# Nanobody design against holo-ACP synthase

Target, holo-ACP synthase from Bacillaceae: MAIGLGIDLVEIDRIEVLLERTSGKVLEKVLHPQELELYDQLEQSKRKTEWFAGRLAVKEAIKKAIGSGIQNKLRLIDIIITNDSFGKPIATFSNHIKTIYEEYQIEISITHSEKSVAAIAIQYPAKTVHDHIS

Starting nanobody, numbered sequentially along its chain: DVQLVESGGGSVQAGGSLRLSCAASGRNSFFFINAWFRQAPGKEREFVVAINQLEGSISYADSVKGRFTISVDNAKDTVYLQMNSLKPEDTAVYYCAAGDTSWADNLDFEYWGLGTQVTVSS

This is the structural model for those sequences.
């Protein structure tokens, strides 16, 4: 099984233009409904833009890491980014596609600068502690 | 559901110009990728141009580079194709296509229009 790798870089000012030009329509094409609720809870426009840029960057990195076999079927709204109890970003998937990706683990990282958001995703074979004791 | 309707086709002499429109209707008519294809009688459908709105990139077929320009008006949910310096070889039915499918498969679009005829006489 091959390891998949994806990286994406998003310029925050381009996201500002995108949100304005689409009158926010792009949000419903990128964010899962659970993520839209979180987005709507942010009060400051600058934080909304930065937050959305992060979600877009990491979802694009995930699609690149998964590769050509199934990337055309994976919609951005089907990828759900949450945080664990330590604030680490975690990727999960909508229930209707979850079984397709059960055999793989995806690790992600997101970083910001003043002007940019970068994200990396690594996809590798899922393993258990016991590996089915085979 | 989403419908795409082309308009602006017609007949023009070689060297002339036409502007095609593709109006999207339905709930959430914004798409990441918008494209134009064309099909001449007896030939396979061929790619003309696509715009990726997330990346801000445009890809033109070699046969139309410098003559055709794609643009998008998201306030009106309309995609345009400006066709200048038209040649008889540009005669075809032109189709708009749209989807949120990523850049990896330009031929697998979720939505297609019914087409508009463009005829260029010599």
């Amino acid at each position: 099984m091959a390891i998949g790798l994806g990286i994406d870089l998003v310029e925050i000012d381009r996201i500002e233009v995108l949100l304005e030009r689409t009158s926010g329509k792009v949000l419903e094409k990128v964010l899962h409904p659970q993520e839209l609720e979180l987005y709507d809870q942010l009060e400051q426009s600058k934080r909304k833009t930065e937050w959305f840029a992060g979600r877009l960057a990491v979802k694009e990195a995930i699609k690149k890491a998964i590769g050509s076999g199934i990337q055309n079927k994976l919609r951005l709204i089907d990828i759900i980014i949450t945080n664990d109890s330590f604030g680490k970003p975690i990727a999960t998937f909508s229930n209707h596609i979850k079984t397709i990706y059960e055999e793989y683990q995806i690790e992600i990282s997101i970083t910001h600068s003043e002007k940019s958001v970068a994200a990396i995703a690594i996809q590798y074979p899922a393993k258990t502690v016991h590996d089915h004791i085979s | 559901d989403v419908q795409l309707v082309e308009s602006g086709g017609g007949s023009v002499q070689a060297g002339g110009s036409l502007r095609l429109s593709c109006a999207a209707s339905g709930r959430n008519s914004f798409f990441f990728i918008n494209a134009w294809f064309r099909q001449a009688p007896g030939k396979e459908r061929e790619f003309v141009v696509a715009i990726n709105q997330l990346e801000g990139s445009i890809s033109y077929a070699d046969s139309v580079k410098g003559r055709f320009t794609i643009s998008v008006d998201n306030a009106k949910d309309t995609v345009y194709l400006q066709m200048n310096s038209l040649k008889p070889e540009d005669t075809a039915v032109y189709y708009c296509a749209a989807g949120d499918t990523s850049w990896a498969d330009n031929l697998d679009f979720e939505y297609w229009g019914l087409g508009t005829q463009v005829t260029v006489s010599s």

Every structure and binding outcome here is predicted by computer, not measured.

## Trial 1

How does F30M+L54F+G56I+S102T compare with the starting nanobody, the first parent sequence?

Result: It ranks lower. In the parent sequence, binder F30 lies against target T22, K25, V26 and K29, and binder L54 against target L56. The variant cannot be placed reliably. Altering these hydrophobic contacts may hurt, but no single change can be blamed.

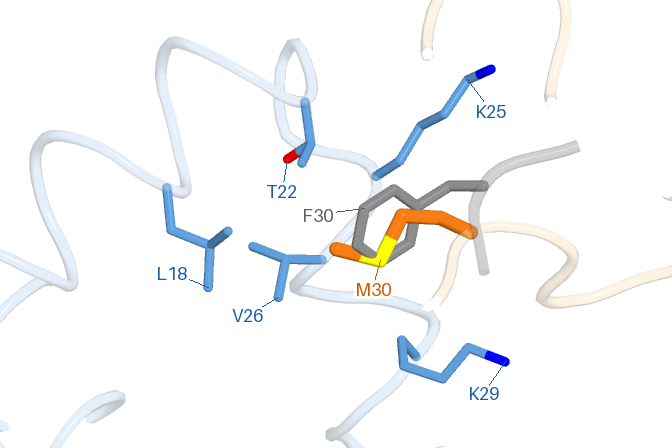
F30M, with the old side chain gray and the new one orange, beside target T22, K25, V26 and K29 in blue. Throughout, dashed lines are the polar contacts of just the one model drawn; only those that persist from model to model count as bonds in the text.

## Trial 2

What does N28H+F32Q+S102Y+D105E do?

Result: It brings a large predicted loss, with no dependable binding position. Binder F32 originally rests on target V26, K29, V30 and L76. Polar glutamine plausibly suits this mostly nonpolar patch poorly, though the other changes may contribute.

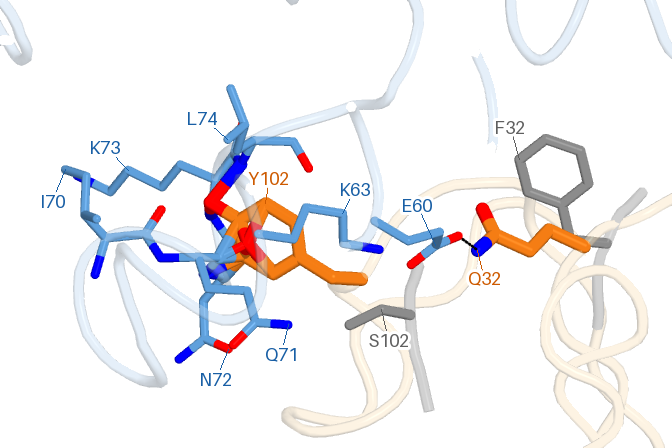
F32Q+S102Y, shown with target E60, K63 and I70 through L74.

## Trial 3

Does T101D alone alter the ranking?

Result: The prediction is about level, and the parent sequence stays. Neither threonine nor aspartate at this CDR3 position touches the target consistently, which may explain why the added charge matters little.

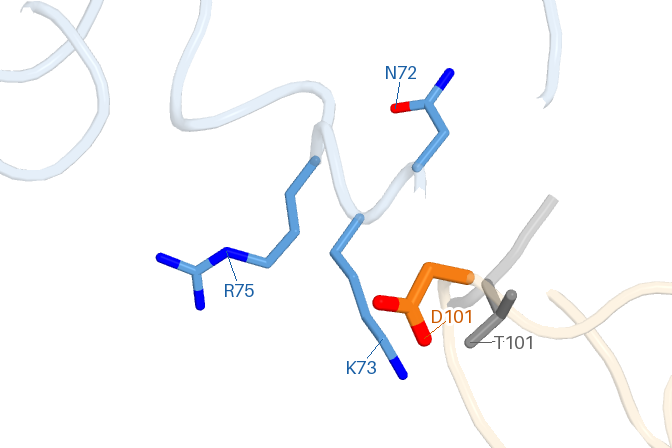
T101D near target N72, K73 and R75.

## Trial 4

How does F30Y fare?

Result: Predicted binding is weaker. Tyrosine adds only a hydroxyl to this CDR1 ring, yet the nanobody no longer docks convincingly. The site around target T22 and V26 may lack room or a partner for that polar group.

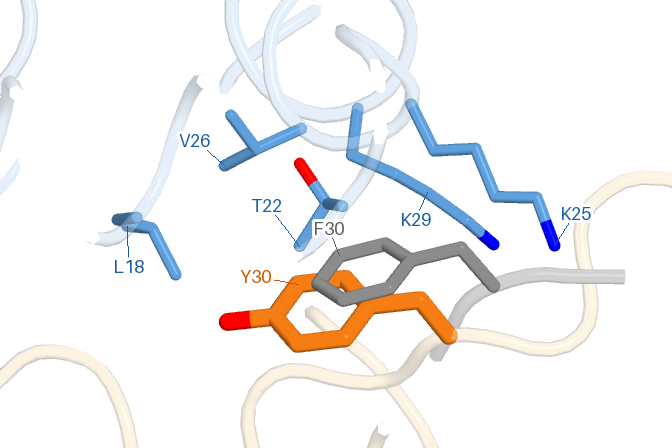
F30Y beside target L18, T22, K25, V26 and K29.

## Trial 5

Where does N28Y+L54M+E55Q+D100S rank?

Result: It falls far behind in the prediction. Binder N28 and D100 both touch target K29 in the parent sequence, D100 through a salt bridge that serine cannot form. That loss may matter, but the CDR2 contacts with target R14 and L56 are also at stake, and the variant's placement is uncertain.

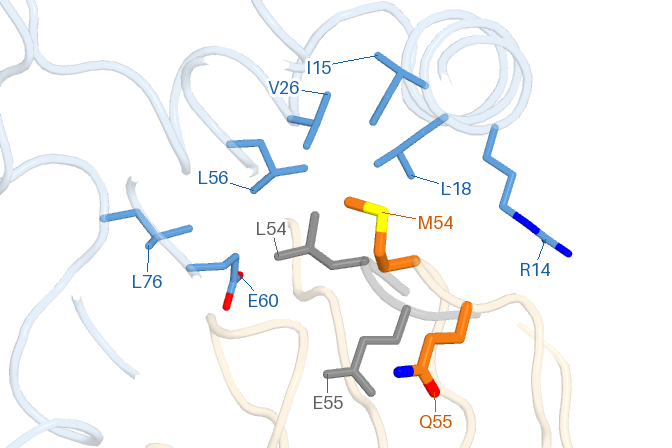
L54M+E55Q with target R14, L56 and E60.

## Trial 6

What follows from N106G?

Result: The ranking hardly moves, and the change is not kept. This CDR3 position has no lasting target contact before or after, so its side chain appears dispensable.

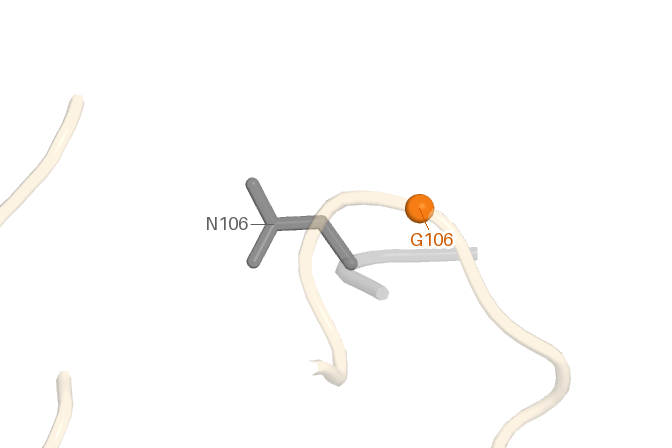
N106G, with no target residue near enough to draw.

## Trial 7

How does N28D+F31I+G56N+D100E compare?

Result: It roughly ties with the parent sequence, which is retained. The nanobody shifts: binder positions 28 and 100 leave target K29, and the new D28 and E100 form salt bridges with target R75 and K63, respectively. Binder F30 and L54 lose backbone hydrogen bonds, so gains and losses may cancel.

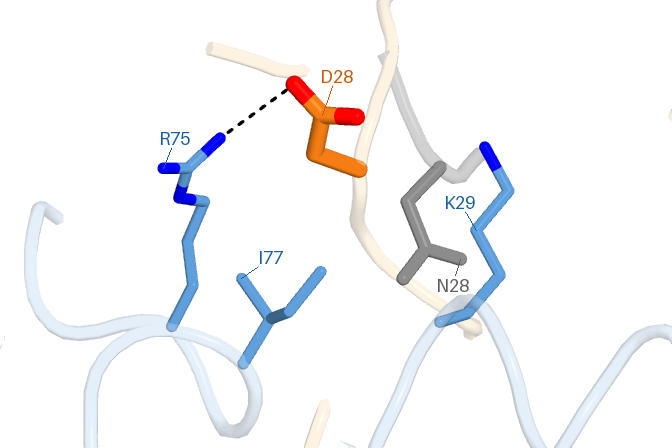
N28D with target K29, R75 and I77, the old binder overlaid on the new pose.

## Trial 8

What does S29T+E55Y+T101D+W103N do?

Result: It gives a predicted gain and becomes the parent sequence. In CDR1, T29 adds a hydrogen bond to target K25, while framework N74 loses one. In CDR2, Y55 keeps the backbone hydrogen bond to target R14 and both touches and hydrogen-bonds to target E60, which binder position 103 releases. Binder D101 only grazes target K73. Tyrosine may suit the acidic neighborhood better than glutamate, but this trial cannot separate the contributions.

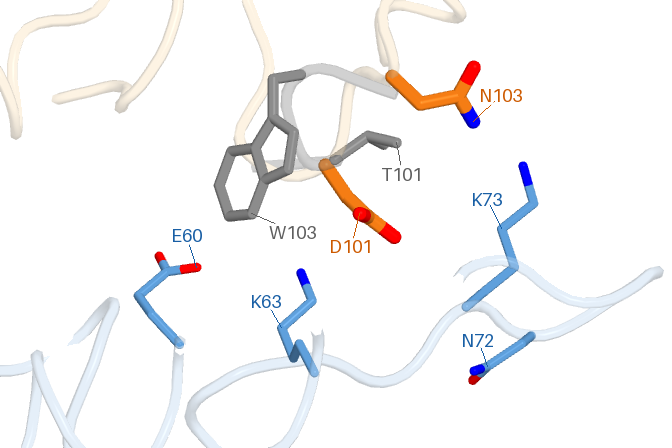
W103N+T101D with target E60, K63, N72 and K73.

## Trial 9

How does Q53I+Y55L+D100E+D101Y fare?

Result: Predicted binding is much weaker, and no trustworthy complex emerges. Leucine cannot reproduce the side-chain hydrogen bond from binder Y55 to target E60, and D100E lengthens the side chain paired with target K29. D100E was also in the level variant of trial 7, so it is not clearly the cause.

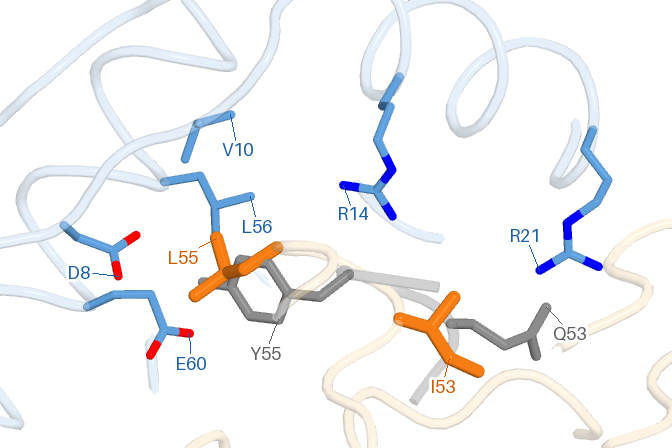
Y55L+Q53I with target D8, R14, R21 and E60.

## Trial 10

What is the effect of F30Y+F31S+Y55M+D100L?

Result: The variant ranks far lower and finds no reliable position. It repeats F30Y, unfavorable alone in trial 4, while removing the binder's charge facing target K29 and its hydroxyl facing target E60. Several penalties may add up.

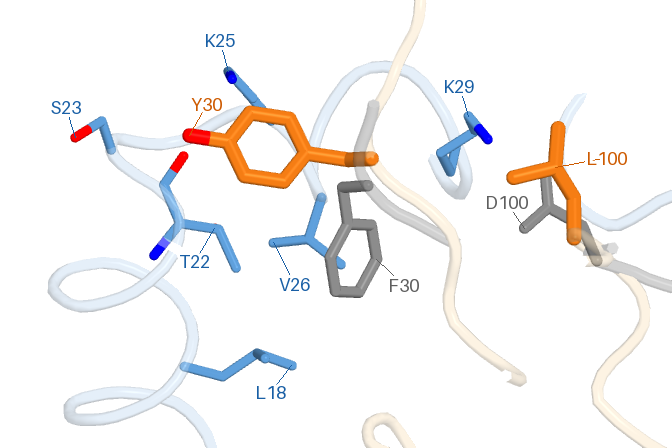
F30Y+D100L near target T22, V26 and K29, the variant overlaid on the earlier pose.

## Trial 11

Where does N28W+F32D+Y55H+D101E land?

Result: The predicted loss is large. In the parent sequence, binder N28 hydrogen-bonds to target E28 and the backbone of target K25, an arrangement bulky tryptophan may disrupt. F32D puts a charge where a ring met target V30 and L76. Both explanations are tentative, since the new geometry is unresolved.

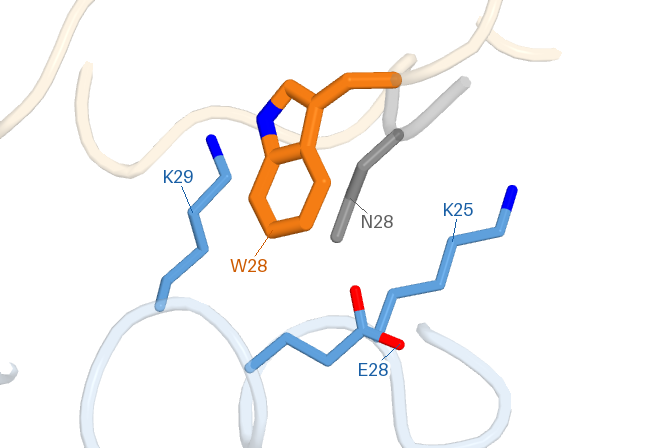
N28W with target K25, E28 and K29, the variant overlaid on the earlier pose.

## Trial 12

How does T29I+Y55N+N103F+N106G compare?

Result: It comes out behind in the prediction. Binder F103 reaches target K63, G67 and S68, and binder N55 hydrogen-bonds to target D8 instead of R14 and E60. However, binder I29 lacks the hydroxyl for bonding to target K25, and binder N28 loses its contacts. The new interactions apparently do not compensate.

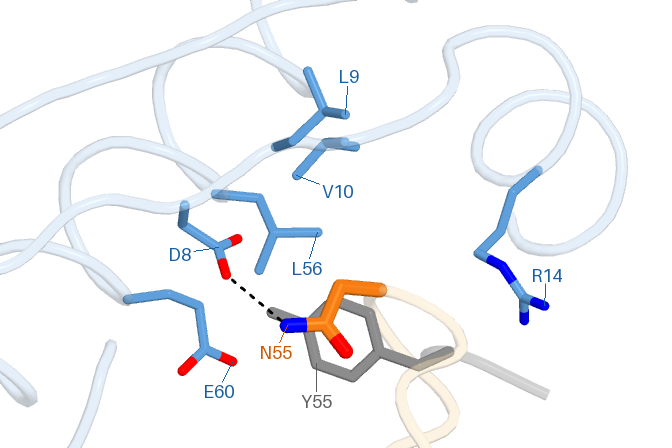
Y55N among target D8, R14, L56 and E60.

## Trial 13

What does D100F do alone?

Result: It ranks much lower. Phenylalanine still touches target K29 but cannot form the salt bridge, and binder N28 and T29 lose their hydrogen bonds to target K25. This suggests that charge pairing at this CDR3 position supplies something packing cannot.

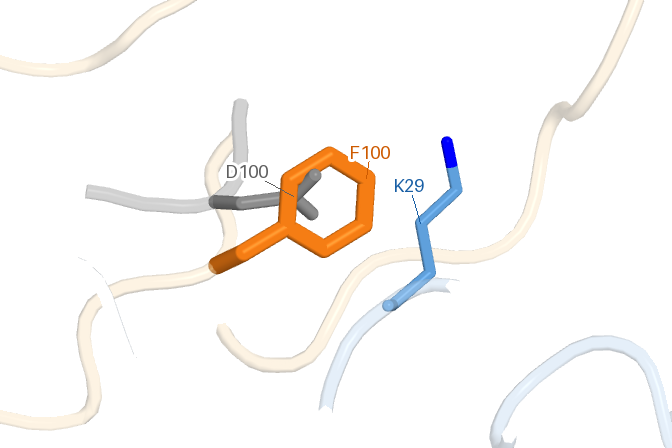
D100F next to target K29.

## Trial 14

How does F30L fare?

Result: Predicted binding weakens sharply. Leucine keeps the backbone hydrogen bond to target K29 and much of the packing, but no longer reaches target L18, and binder N28 loses its contacts. The larger, flat ring probably fills this site better and helps position CDR1.

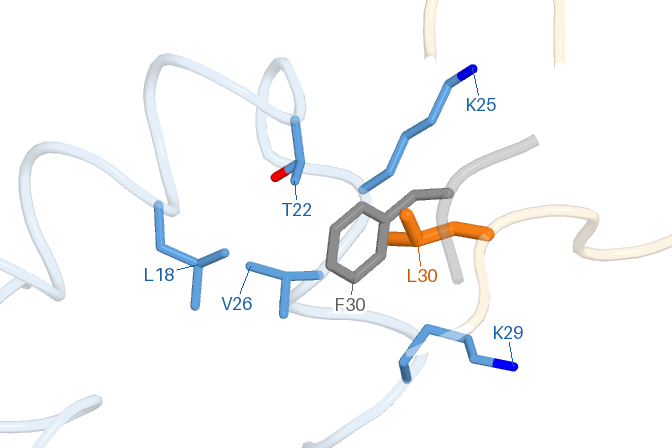
F30L beside target L18, T22, K25, V26 and K29.

## Trial 15

What follows from Q53H+Y55V+D100I+N103G?

Result: It trails far behind in the prediction. The nanobody sits differently, with its H53 taking over the backbone hydrogen bond to target R14 and its V55 touching target D8. Binder I100 meets target K29 without a salt bridge, echoing trial 13, though the other changes may share the blame.

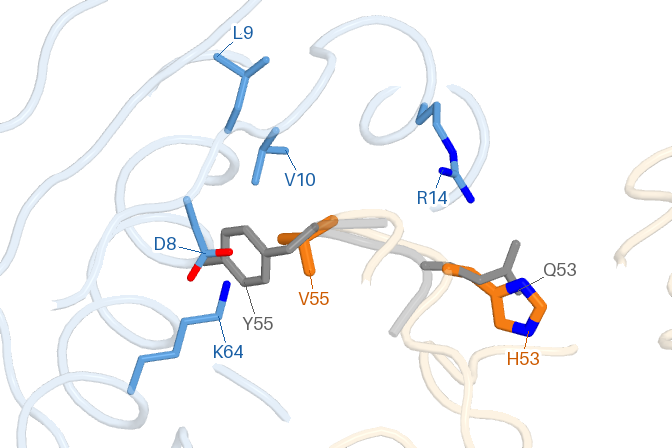
Y55V+Q53H with target D8, V10 and R14, the old binder overlaid on the new pose.

## Trial 16

Where does G99S rank?

Result: It ranks higher and becomes the parent sequence. Neither residue contacts the target steadily, so direct contacts do not explain this. Elsewhere, binder Y55 trades its hydrogen bond to target E60 for packing against target D8, while binder S102 and N74 gain hydrogen bonds to target E60 and R21, respectively. Serine may act by restricting CDR3's flexibility.

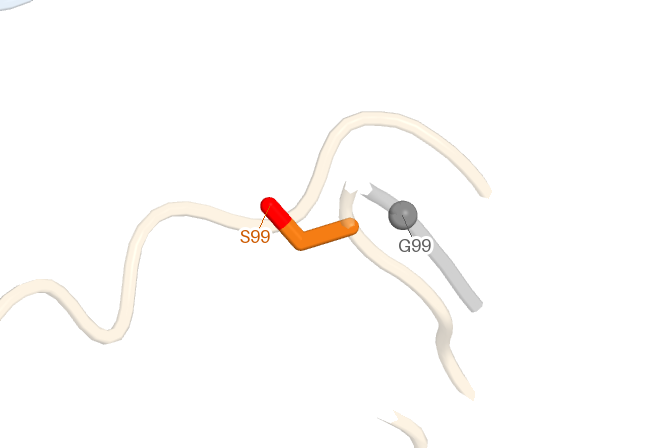
G99S, with no target residue close enough to show.

## Trial 17

What is the effect of N28S+F30L+L54I+G56Y?

Result: A large predicted loss follows. Binder I54 still meets target L56, and binder Y56 reaches target R21. But binder L30 again misses target L18, and binder S28 hydrogen-bonds to target K29 in place of K25 and E28. Given trial 14, F30L is a likely contributor.

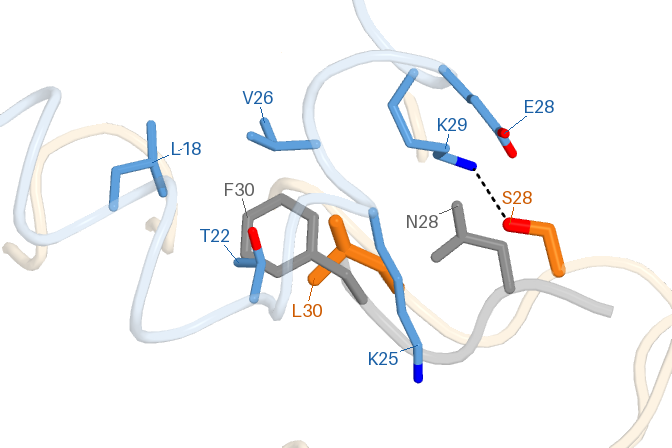
F30L+N28S with target L18, K25, E28 and K29.

## Trial 18

How does T29S compare?

Result: Predicted binding is weaker. Restoring serine removes this position's hydrogen bond to target K25, and binder N74 loses its bond to target R21. Both serine and threonine carry a hydroxyl, so threonine's methyl group may help orient it.

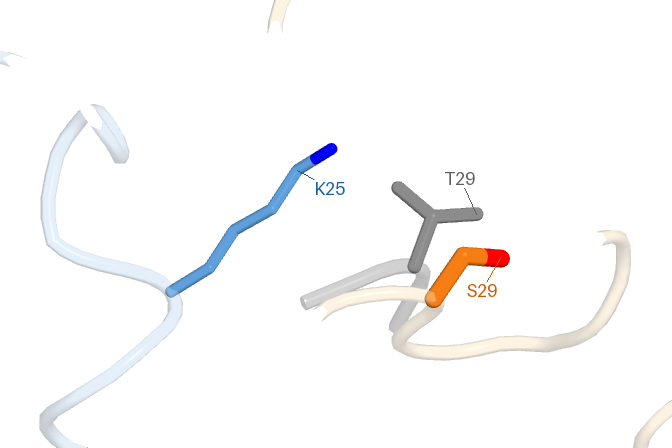
T29S beside target K25.

## The resulting design

The best design carries S29T+E55Y+G99S+T101D+W103N, from trials 8 and 16. It ranks far higher than the start, with moderate confidence in its predicted interface.

Final sequence: DVQLVESGGGSVQAGGSLRLSCAASGRNTFFFINAWFRQAPGKEREFVVAINQLYGSISYADSVKGRFTISVDNAKDTVYLQMNSLKPEDTAVYYCAASDDSNADNLDFEYWGLGTQVTVSS

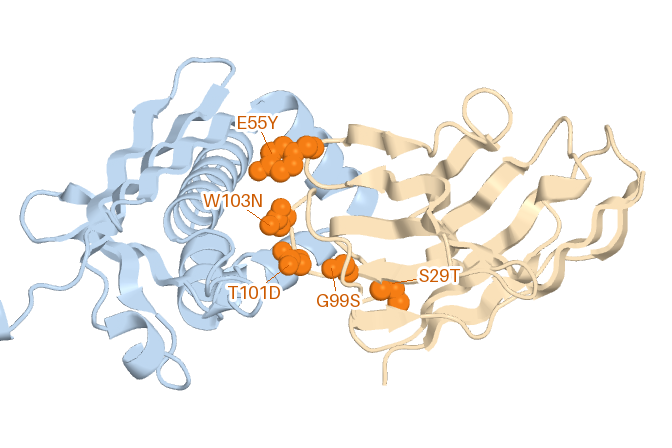
The final complex, with the target pale blue, the binder pale orange and side chains differing from the start as orange spheres.

## What this target wants from a binder

The predictions favor a hydrophobic CDR1 center edged with polar contacts. Binder position 30 does best with phenylalanine, against target L18, T22, K25 and V26, while binder F32 covers target K29, V30 and L76. Binder T29 hydrogen-bonds to target K25, and binder D100 pairs its charge with target K29. Serine is preferred to glycine at binder position 99, apparently indirectly.

Other features are not isolated as gains: binder N28 bonds to target K25 and E28, binder Y55 to target D8 and R14, and binder S102 to target E60. Binder L54 rests on target L56, and binder D77 and D101 form salt bridges with target K25 and K63, respectively.

The predictions argue against leucine or tyrosine at binder position 30, serine at 29 and hydrophobic replacements for D100. Less certainly, because the evidence comes from combined changes, they also disfavor polar residues at 32 and replacing Y55.